# Fitting a helical minibinder to a CBS domain-containing protein

This site on a CBS domain-containing protein mixes oily side chains with polar and charged ones. A binder has to shield the former from water without burying the latter unpaired.

Target sequence: MIAQEFKDFLKPLLKDALTPAEELAIFIDTHKTDHVMLLLANNGFSRVPVLTKDKKYVGTISMSDIVKYQKEEGVDNEKLAALDISYMTNGSYATVSPNADLTEVMHKLVDANFLPVVEADGTFLGIITRKTILKALNNLLHEFTNDYTLTKK

Starting minibinder: NNSLAGLSDEEAKEVRKRRKRLFKKMQDNPLAREFAKEAVEILGEYAEKVKLSKKMLKEVKLYHKIIKKIVDNGSLDELLALWDEDEELLQ

Folding the sequences together gives this model.
């Protein structure tokens, strides 16, 4: 009873930590590398989610991913510029399901600046950031002491 | 707003008494303790390994102290003191 009550208390905080997909800069996996490089540089984006045109999650991309691909594959600038970013999109970047618990999210955010939230079918829901998870933790601590949340059962 | 400012002495006593009860419930709850143990380790890693703004680093260090005191079954009076610090620094 008490343990389940605590789990139920935690679930809404993760939902509030989500920045929805429609609020984010995203790239489509068929975008050309030269255009993506320009947008990353001009907007100061370090890493951006990459989706299919059907809104399915492919991975993330950064300038480092593009440079690494070019170095490893030995392609010249002209060939690189014309490639779809699908060739160098990072599919290994950590993600979480919408059903992930708070400690899994916090743990993965030690090494990742943000976490894509992805459904089992590949649908991209948005991201959770270190800032939003720390805000959720602060809210947890304060709501715990207000007794309001604990008495709403 | 969880501030004690503007409360009578009797109102402030009741708020502190309620907070003590809630801290005790957190210390006694097995799932809350399991979460808290992991959170202490993760917050330590944030403070050590992650580049954070000055404000976020202060928040992480304060949360680490509070949660560690819960895990260690620390004094409820000391938890109240850390909580008052949270209200002053993070508000």
């Amino acid at each position: 009873m008490i343990a389940q009550e605590f789990k139920d208390f935690l679930k809404p905080l993760l939902k509030d930590a989500l920045t929805p997909a429609e609020e984010l800069a995203i790239f489509i996996d068929t975008h050309k590398t030269d255009h993506v490089m320009l947008l990353l540089a001009n907007n100061g984006f370090s890493r951006v989610p990459v989706l299919t045109k059907d809104k399915k999650y492919v991975g993330t991309i950064s300038m480092s991913d593009i440079v690494k691909y070019q170095k490893e594959e030995g392609v010249d600038n002209e060939k690189l510029a014309a490639l779809d970013i699908s060739y160098m999109t990072n599919g290994s970047y950590a993600t979480v399901s919408p059903n992930a618990d708070l400690t899994e999210v916090m743990h993965k955010l030690v090494d990742a600046n943000f976490l894509p939230v992805v459904e089992a079918d590949g649908t991209f829901l948005g991201i959770i950031t270190r800032k939003t998870i720390l805000k959720a933790l602060n809210n947890l601590l304060h709501e715990f002491t207000n007794d309001y949340t604990l008495t709403k059962k | 707003n969880n501030s004690l400012a503007g409360l009578s002495d009797e109102e402030a006593k009741e708020v502190r008494k309620r907070r003590k009860r809630l801290f005790k419930k957190m210390q006694d709850n097995p799932l809350a303790r399991e979460f808290a143990k992991e959170a202490v380790e993760i917050l330590g890693e944030y403070a050590e390994k992650v580049k954070l703004s000055k404000k976020m680093l202060k928040e992480v260090k304060l949360y680490h102290k509070i949660i560690k005191k819960i895990v260690d079954n620390g004094s409820l009076d000391e938890l109240l003191a850390l909580w008052d610090e949270d209200e002053e620094l993070l508000q």

All structures and binding changes here are computed predictions, not measurements. Replacements are always in the 91-residue binder, and residues numbered above 100 are always the target's.

## 1. I42T/Y63N

Does I42T/Y63N improve predicted binding, or is it a liability? It's a liability. In the starting design, Ile42 on helix 2 covers Met106 and His107, while Tyr63 on helix 3 meets Leu137 and hydrogen-bonds to Asn138. The mutant cannot be placed reliably, perhaps because its smaller, polar side chains cover less hydrophobic surface.

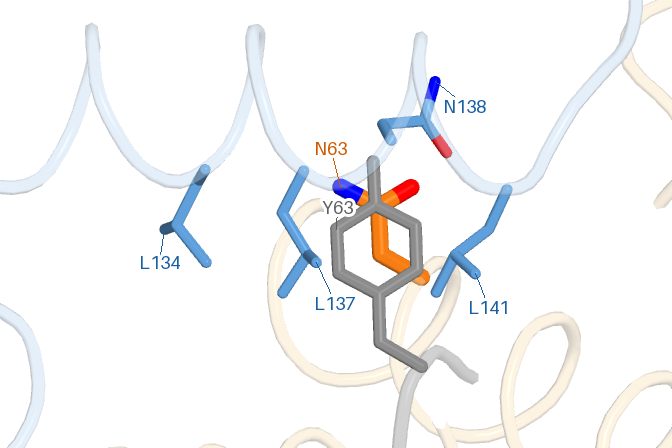
Y63N, with the old side chain gray, the new one orange, and target Leu134, Leu137, Asn138 and Leu141 blue. In every panel, a dashed line is a polar contact in that particular model; the text follows the consensus of the predictions, so the two can differ.

## 2. M56Y

Is the M56Y mutant predicted to outperform the starting design? No, it underperforms. Met56 on helix 3 only grazes Lys131 and Leu134. A rigid ring may fit less easily than flexible methionine, though there is no dependable pose to check.

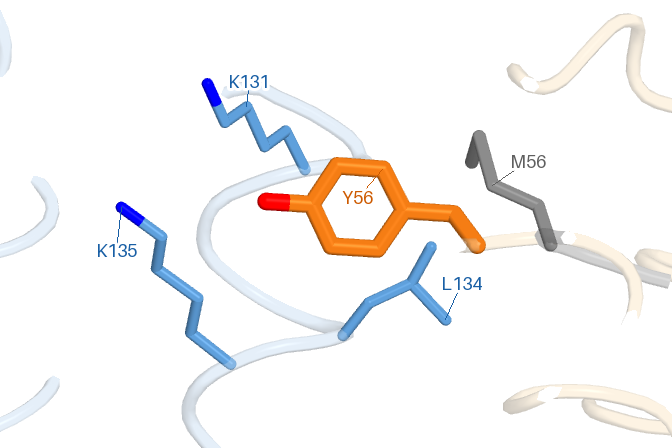
M56Y beside target Lys131, Leu134 and Lys135.

## 3. R19K/W83L

Gain, loss or no change from R19K/W83L? A predicted loss. Arg19 on helix 1 hardly reaches Thr145, whereas Trp83 on helix 4 lies against Leu141, His142 and Thr145. Losing the broad ring could matter, but the mutant's placement is uncertain and neither replacement is tested alone.

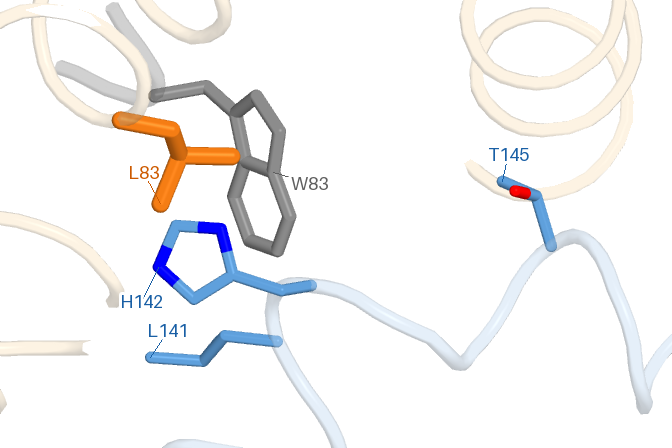
W83L beside target Leu141, His142 and Thr145.

## 4. F35M

Does F35M help predicted binding, or hurt it? It hurts. Phe35 on helix 2 sits among the target's Phe6, Leu102, Thr103 and Leu140. The mutant finds no settled position, suggesting that this largely oily pocket prefers a flat ring to a slender chain.

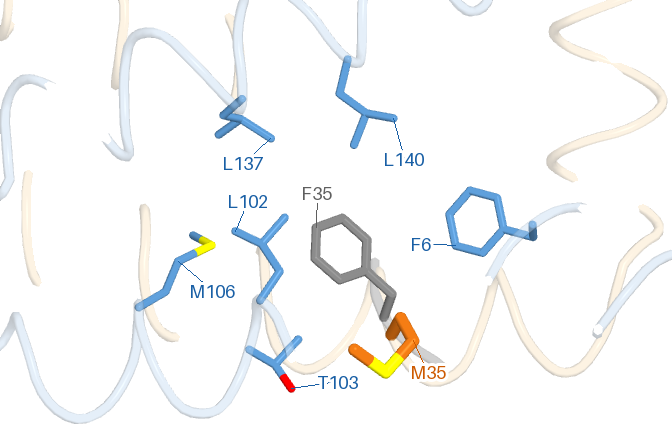
F35M, laid onto the earlier pose, among target Phe6, Leu102, Thr103 and Leu140.

## 5. Y63L/W83Y/D86L

Is Y63L/W83Y/D86L expected to bind better than the starting design? No, worse. Leucines cannot reproduce the hydrogen bonds from Tyr63 to Asn138 and from Asp86, on helix 4, to His142, and the ring at 83 shrinks. The new contacts are uncertain, and any of these changes could be responsible.

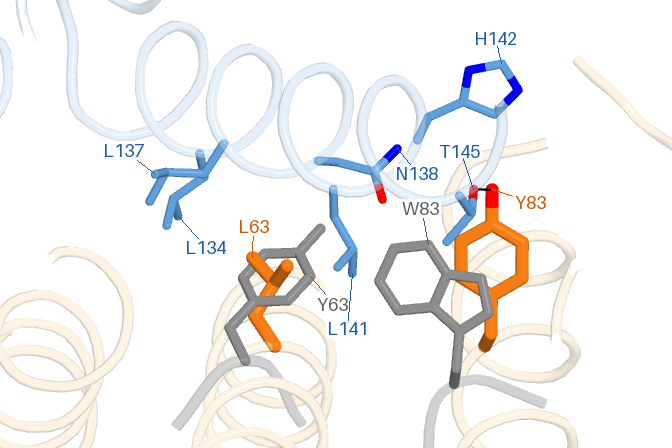
W83Y and Y63L near target Leu137, Asn138, Leu141 and His142.

## 6. A32W

Gain, loss or no change from A32W? A large predicted gain. Ala32 on helix 2 touches only the target's Phe6, while tryptophan also reaches Leu140, Leu141 and Phe144, probably filling a hydrophobic gap. Elsewhere, binder Met56 settles against Leu134. This mutant becomes the best design so far.

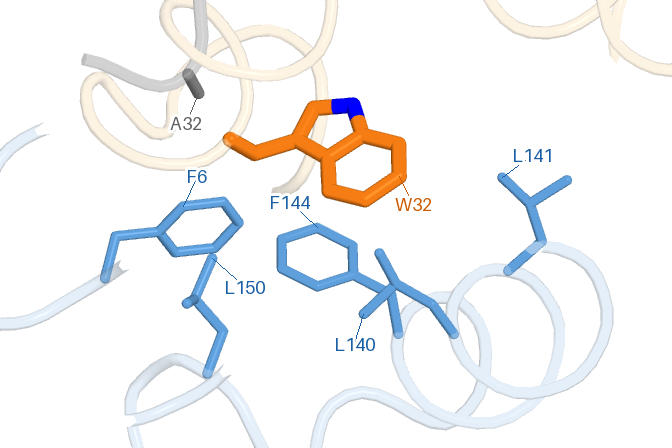
A32W among target Phe6, Leu140, Leu141 and Phe144.

## 7. M56W

Does M56W improve modelled binding, or is it a liability? It's a severe liability. Met56 now rests on Lys131 and Leu134, and tryptophan leaves the binder without a convincing pose. As with tyrosine, a bulky ring seems ill suited to this spot.

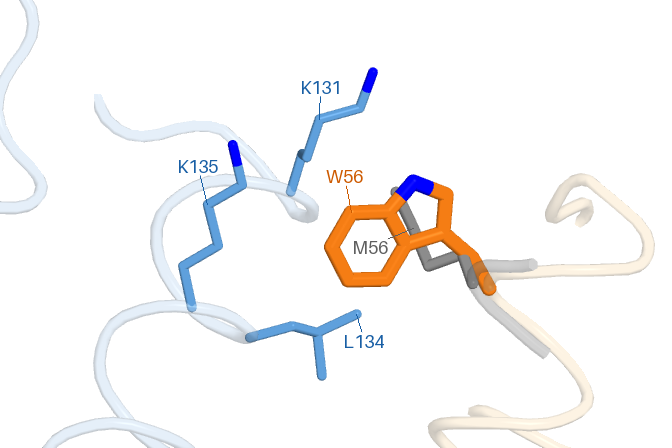
M56W beside target Lys131, Leu134 and Lys135.

## 8. L22K

Is L22K predicted to outperform the best design so far? Yes, and it is carried forward. Leu22 on helix 1 lies against polar Thr145 and Asp147. Lysine keeps the Thr145 contact and hydrogen-bonds to the backbone of Leu141, so its charged tip may suit these surroundings better. The backbone of binder Leu90 also gains hydrogen bonds to Asn138 and His142, while Trp83 leaves Thr145.

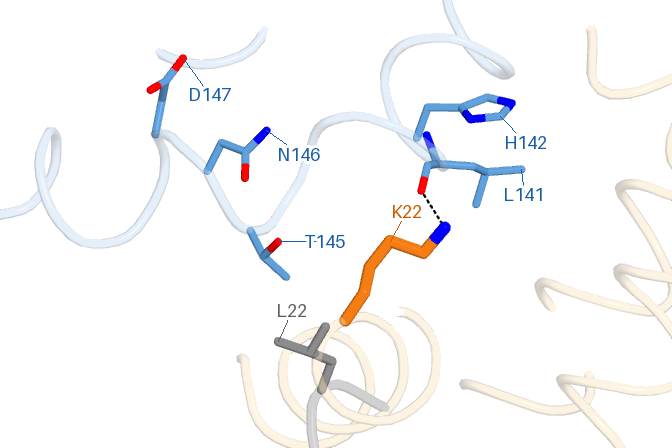
L22K near target Leu141, Thr145 and Asp147.

## 9. L31G/W32A/Y46W

Gain, loss or no change from L31G/W32A/Y46W? A predicted gain, and all these helix 2 replacements are kept. Trp46 preserves tyrosine's hydrogen bond to the Met106 backbone and its packing against Met106, Leu109 and Val110, then extends to Arg130, Ile133 and Leu134.

Meanwhile, Gly31 largely gives up leucine's contacts with the target's Phe6 and Tyr148, and Ala32 keeps Phe6 but loses Phe144. The binder shifts, bringing its Ile66 onto Leu141 and Ile70 onto Phe144. The wider ring at 46 plausibly offsets the lost packing, but its contribution is not isolated.

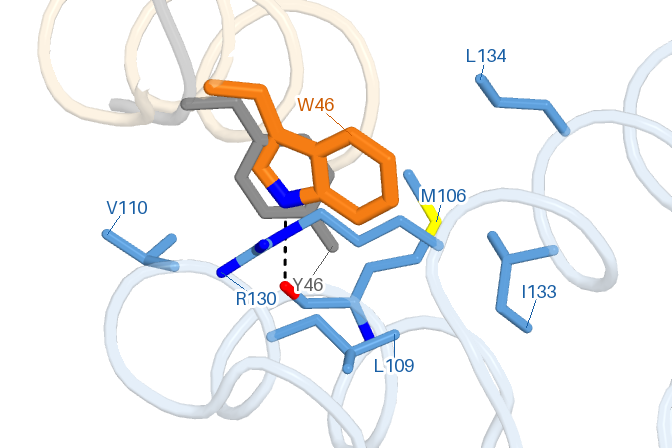
Y46W among target Met106, Leu109, Val110, Arg130, Ile133 and Leu134.

## 10. M56L/Y63L

Does M56L/Y63L strengthen predicted binding, or weaken it? It weakens it. Leu56 keeps methionine's partners, Lys131 and Leu134. Leu63 still meets Leu134 and Leu137 but falls short of Asn138 and Leu141. That lost reach is the likelier cause, although contacts also rearrange elsewhere.

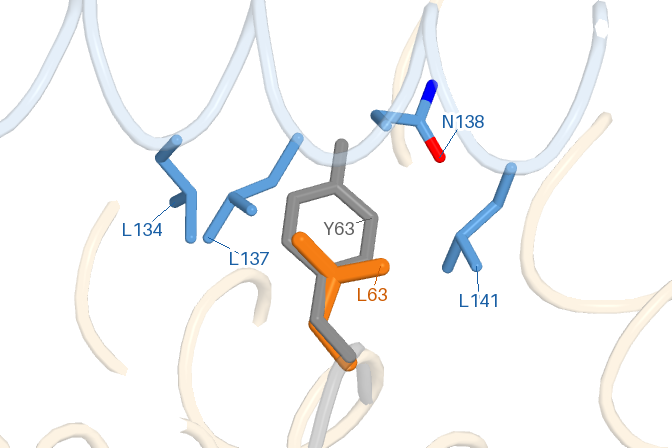
Y63L beside target Leu134, Leu137, Asn138 and Leu141.

## 11. V50M/E59K/L80A

Is V50M/E59K/L80A expected to beat the best design so far? No, it falls far behind. In a binder loop, Met50 touches Val110 and Arg130 just as valine does. Lys59 on helix 3 loses glutamate's contact with Leu134, Ala80 on helix 4 loses leucine's with Asp147, and the binder moves. Lost packing and the charge reversal may both contribute.

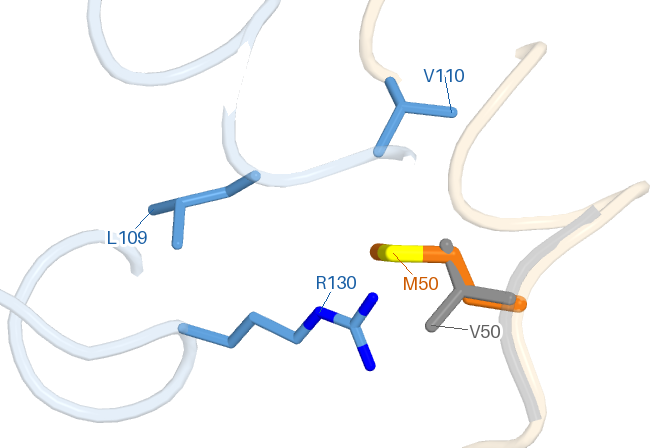
V50M beside target Leu109, Val110 and Arg130.

## 12. A39W/I42Q/W83I

Gain, loss or no change from A39W/I42Q/W83I? A large predicted loss, with no trustworthy pose. Ala39 on helix 2 just brushes Met106, and tryptophan may crowd it. Gln42 puts a polar group where isoleucine covers Thr103, Met106 and His107, while Ile83 removes a ring lying on Asn138, Leu141, His142 and Leu150. Their effects cannot be separated.

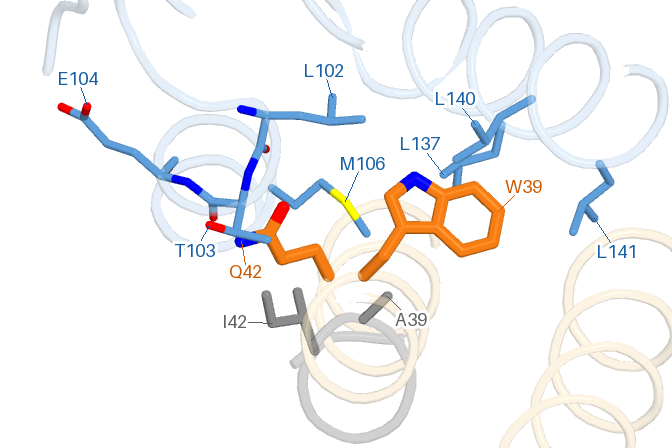
I42Q and A39W, laid onto the earlier pose, near target Thr103, Met106 and Leu137.

## 13. A32T/W83L

Does A32T/W83L improve computed binding, or is it a liability? It's a liability. Thr32 keeps the target's Phe6 and adds Phe144. Leu83 holds His142 and picks up Thr145 but lets go of Asn138, Leu141 and Leu150, which may outweigh the additions.

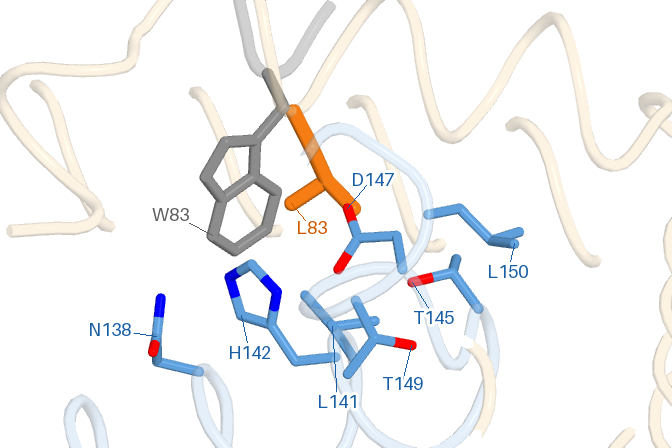
W83L near target Asn138, Leu141, His142, Thr145 and Leu150.

## 14. N29I/I70R

Is N29I/I70R predicted to outperform the best design so far? No, it underperforms. Asn29, in a binder loop, skims the target's Ile2 and Phe6, whereas isoleucine presses against the target's Phe6 and Phe9. On helix 3, Arg70 loses isoleucine's contact with Phe144, and the pose changes. Putting a charge near that oily patch may cost more than the loop gains.

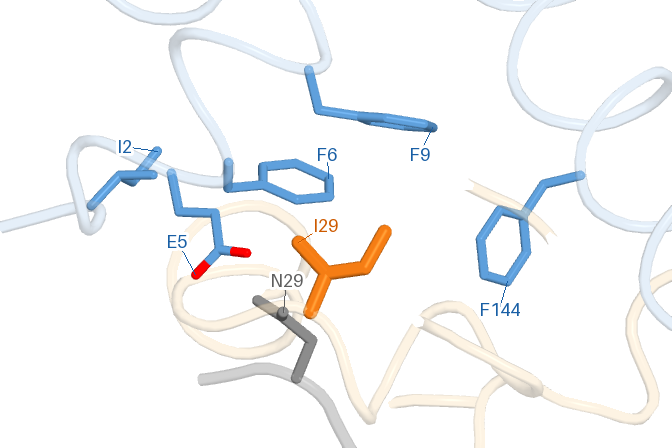
N29I near target Ile2, Phe6, Phe9 and Phe144.

## 15. I67F/D86L

Gain, loss or no change from I67F/D86L? A predicted gain, and both replacements are kept. Ile67 on helix 3 reaches only Leu141, while phenylalanine spans Leu137, Leu140 and Leu141. Asp86 has no steady partner by now, and leucine merely brushes Asn138. As the binder shifts, its Lys22 hydrogen-bonds to the His142 backbone and its Met26 meets Leu141. Fuller coverage of the target's leucines is a plausible explanation, though removing the charge at 86 could also help.

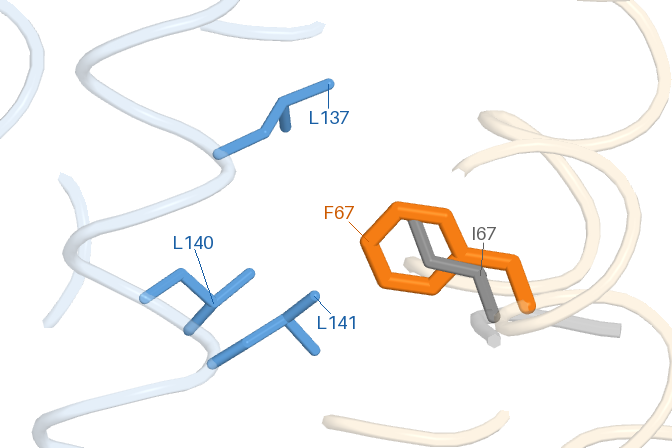
I67F against target Leu137, Leu140 and Leu141.

## 16. L90N

Does L90N help predicted binding, or hurt it? Neither; it's neutral and is not kept. Near the end of helix 4, leucine and asparagine alike scarcely reach Asn138, so polarity probably matters little here.

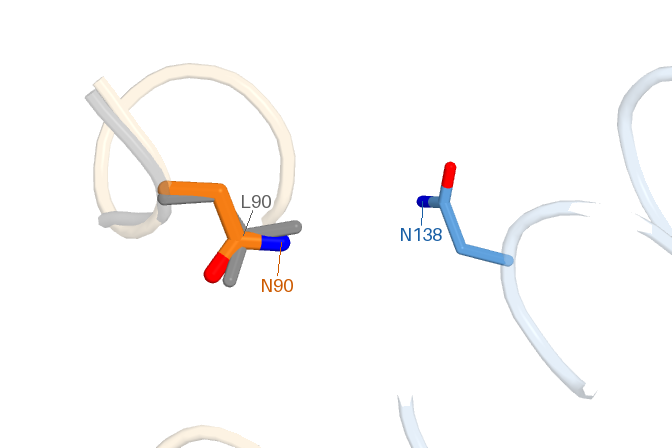
L90N near target Asn138.

## 17. K25M/I66L

Is K25M/I66L expected to outperform the best design so far? No, they perform alike, and the design stays unchanged. Met25 on helix 1 keeps lysine's contact with Asn146 and adds Thr145, while Leu66 covers Leu141 as isoleucine does. Binder Phe67 loses Leu140, so small changes may cancel.

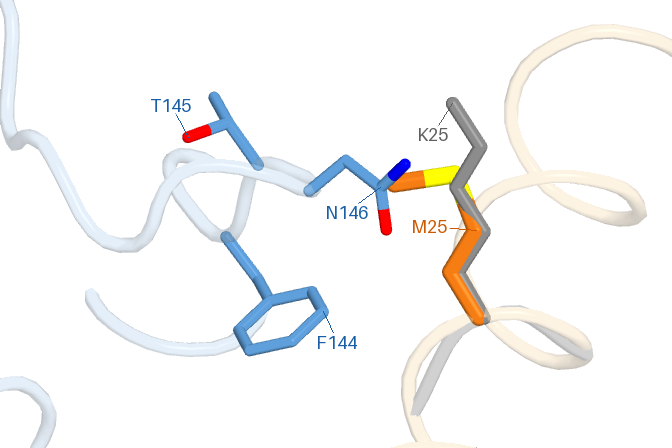
K25M beside target Phe144, Thr145 and Asn146.

## 18. E45Y/W83I

Gain, loss or no change from E45Y/W83I? Essentially no predicted change, so neither is kept. Tyr45 on helix 2 rests on Val110 as glutamate does. Ile83 loses His142 and barely reaches Leu141, and the hydrogen bonds from binder Tyr63 to Asn138 and binder Glu87 to His142 disappear. The contacts do not explain why this is tolerated.

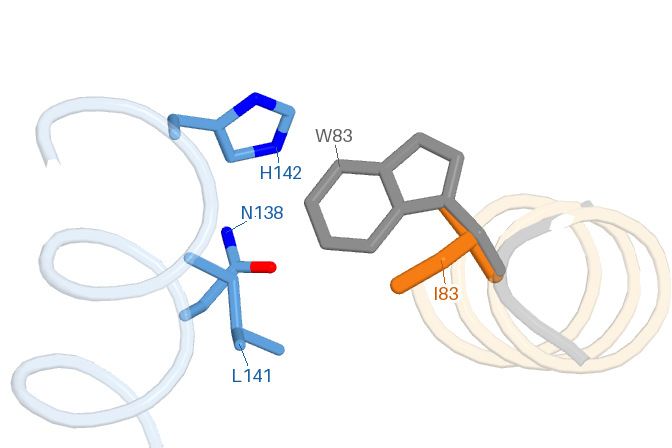
W83I near target Asn138, Leu141 and His142.

## What does this target want from a binder?

The best design overall is mutant 15, which is predicted to bind far better than the start, with a confidently modelled interface. It carries L22K/L31G/Y46W/I67F/D86L, with position 32 back at alanine.

Final sequence: NNSLAGLSDEEAKEVRKRRKRKFKKMQDNPGAREFAKEAVEILGEWAEKVKLSKKMLKEVKLYHKIFKKIVDNGSLDELLALWDELEELLQ

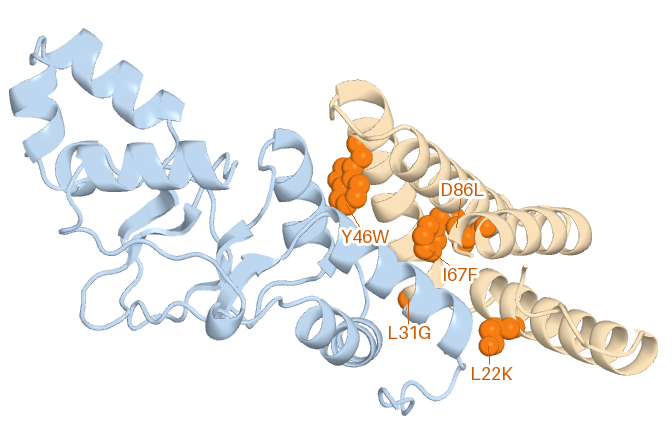
The final complex, with the target pale blue, the binder pale orange and side chains that differ from the start as orange spheres.

The predictions favor aromatic side chains on binder helices 2 and 3. Phe35 fills the pocket by the target's Phe6 and Leu102, Trp46 spans from Met106 to Leu134, Tyr63 covers Leu137 while hydrogen-bonding to Asn138, and Phe67 covers Leu140 and Leu141. Of these positions, only 35 is tested alone. Nonpolar Ile42 and Leu43 complete the cover over Met106, and at the polar edge, lysine at 22 is preferred to leucine and bonds to the target's backbone.

Other preferences seem to depend on context. Tryptophan at 32 greatly helps the starting design, yet a better one does without it. Tryptophan is the safer choice at 83, although one mutant replaces it at no evident cost.

The predictions disfavor large rings at 56 and methionine at 35. On the weaker evidence of combined replacements, they also discourage shortening Tyr63, making position 42 polar, adding bulk at 39 and placing a charge at 70.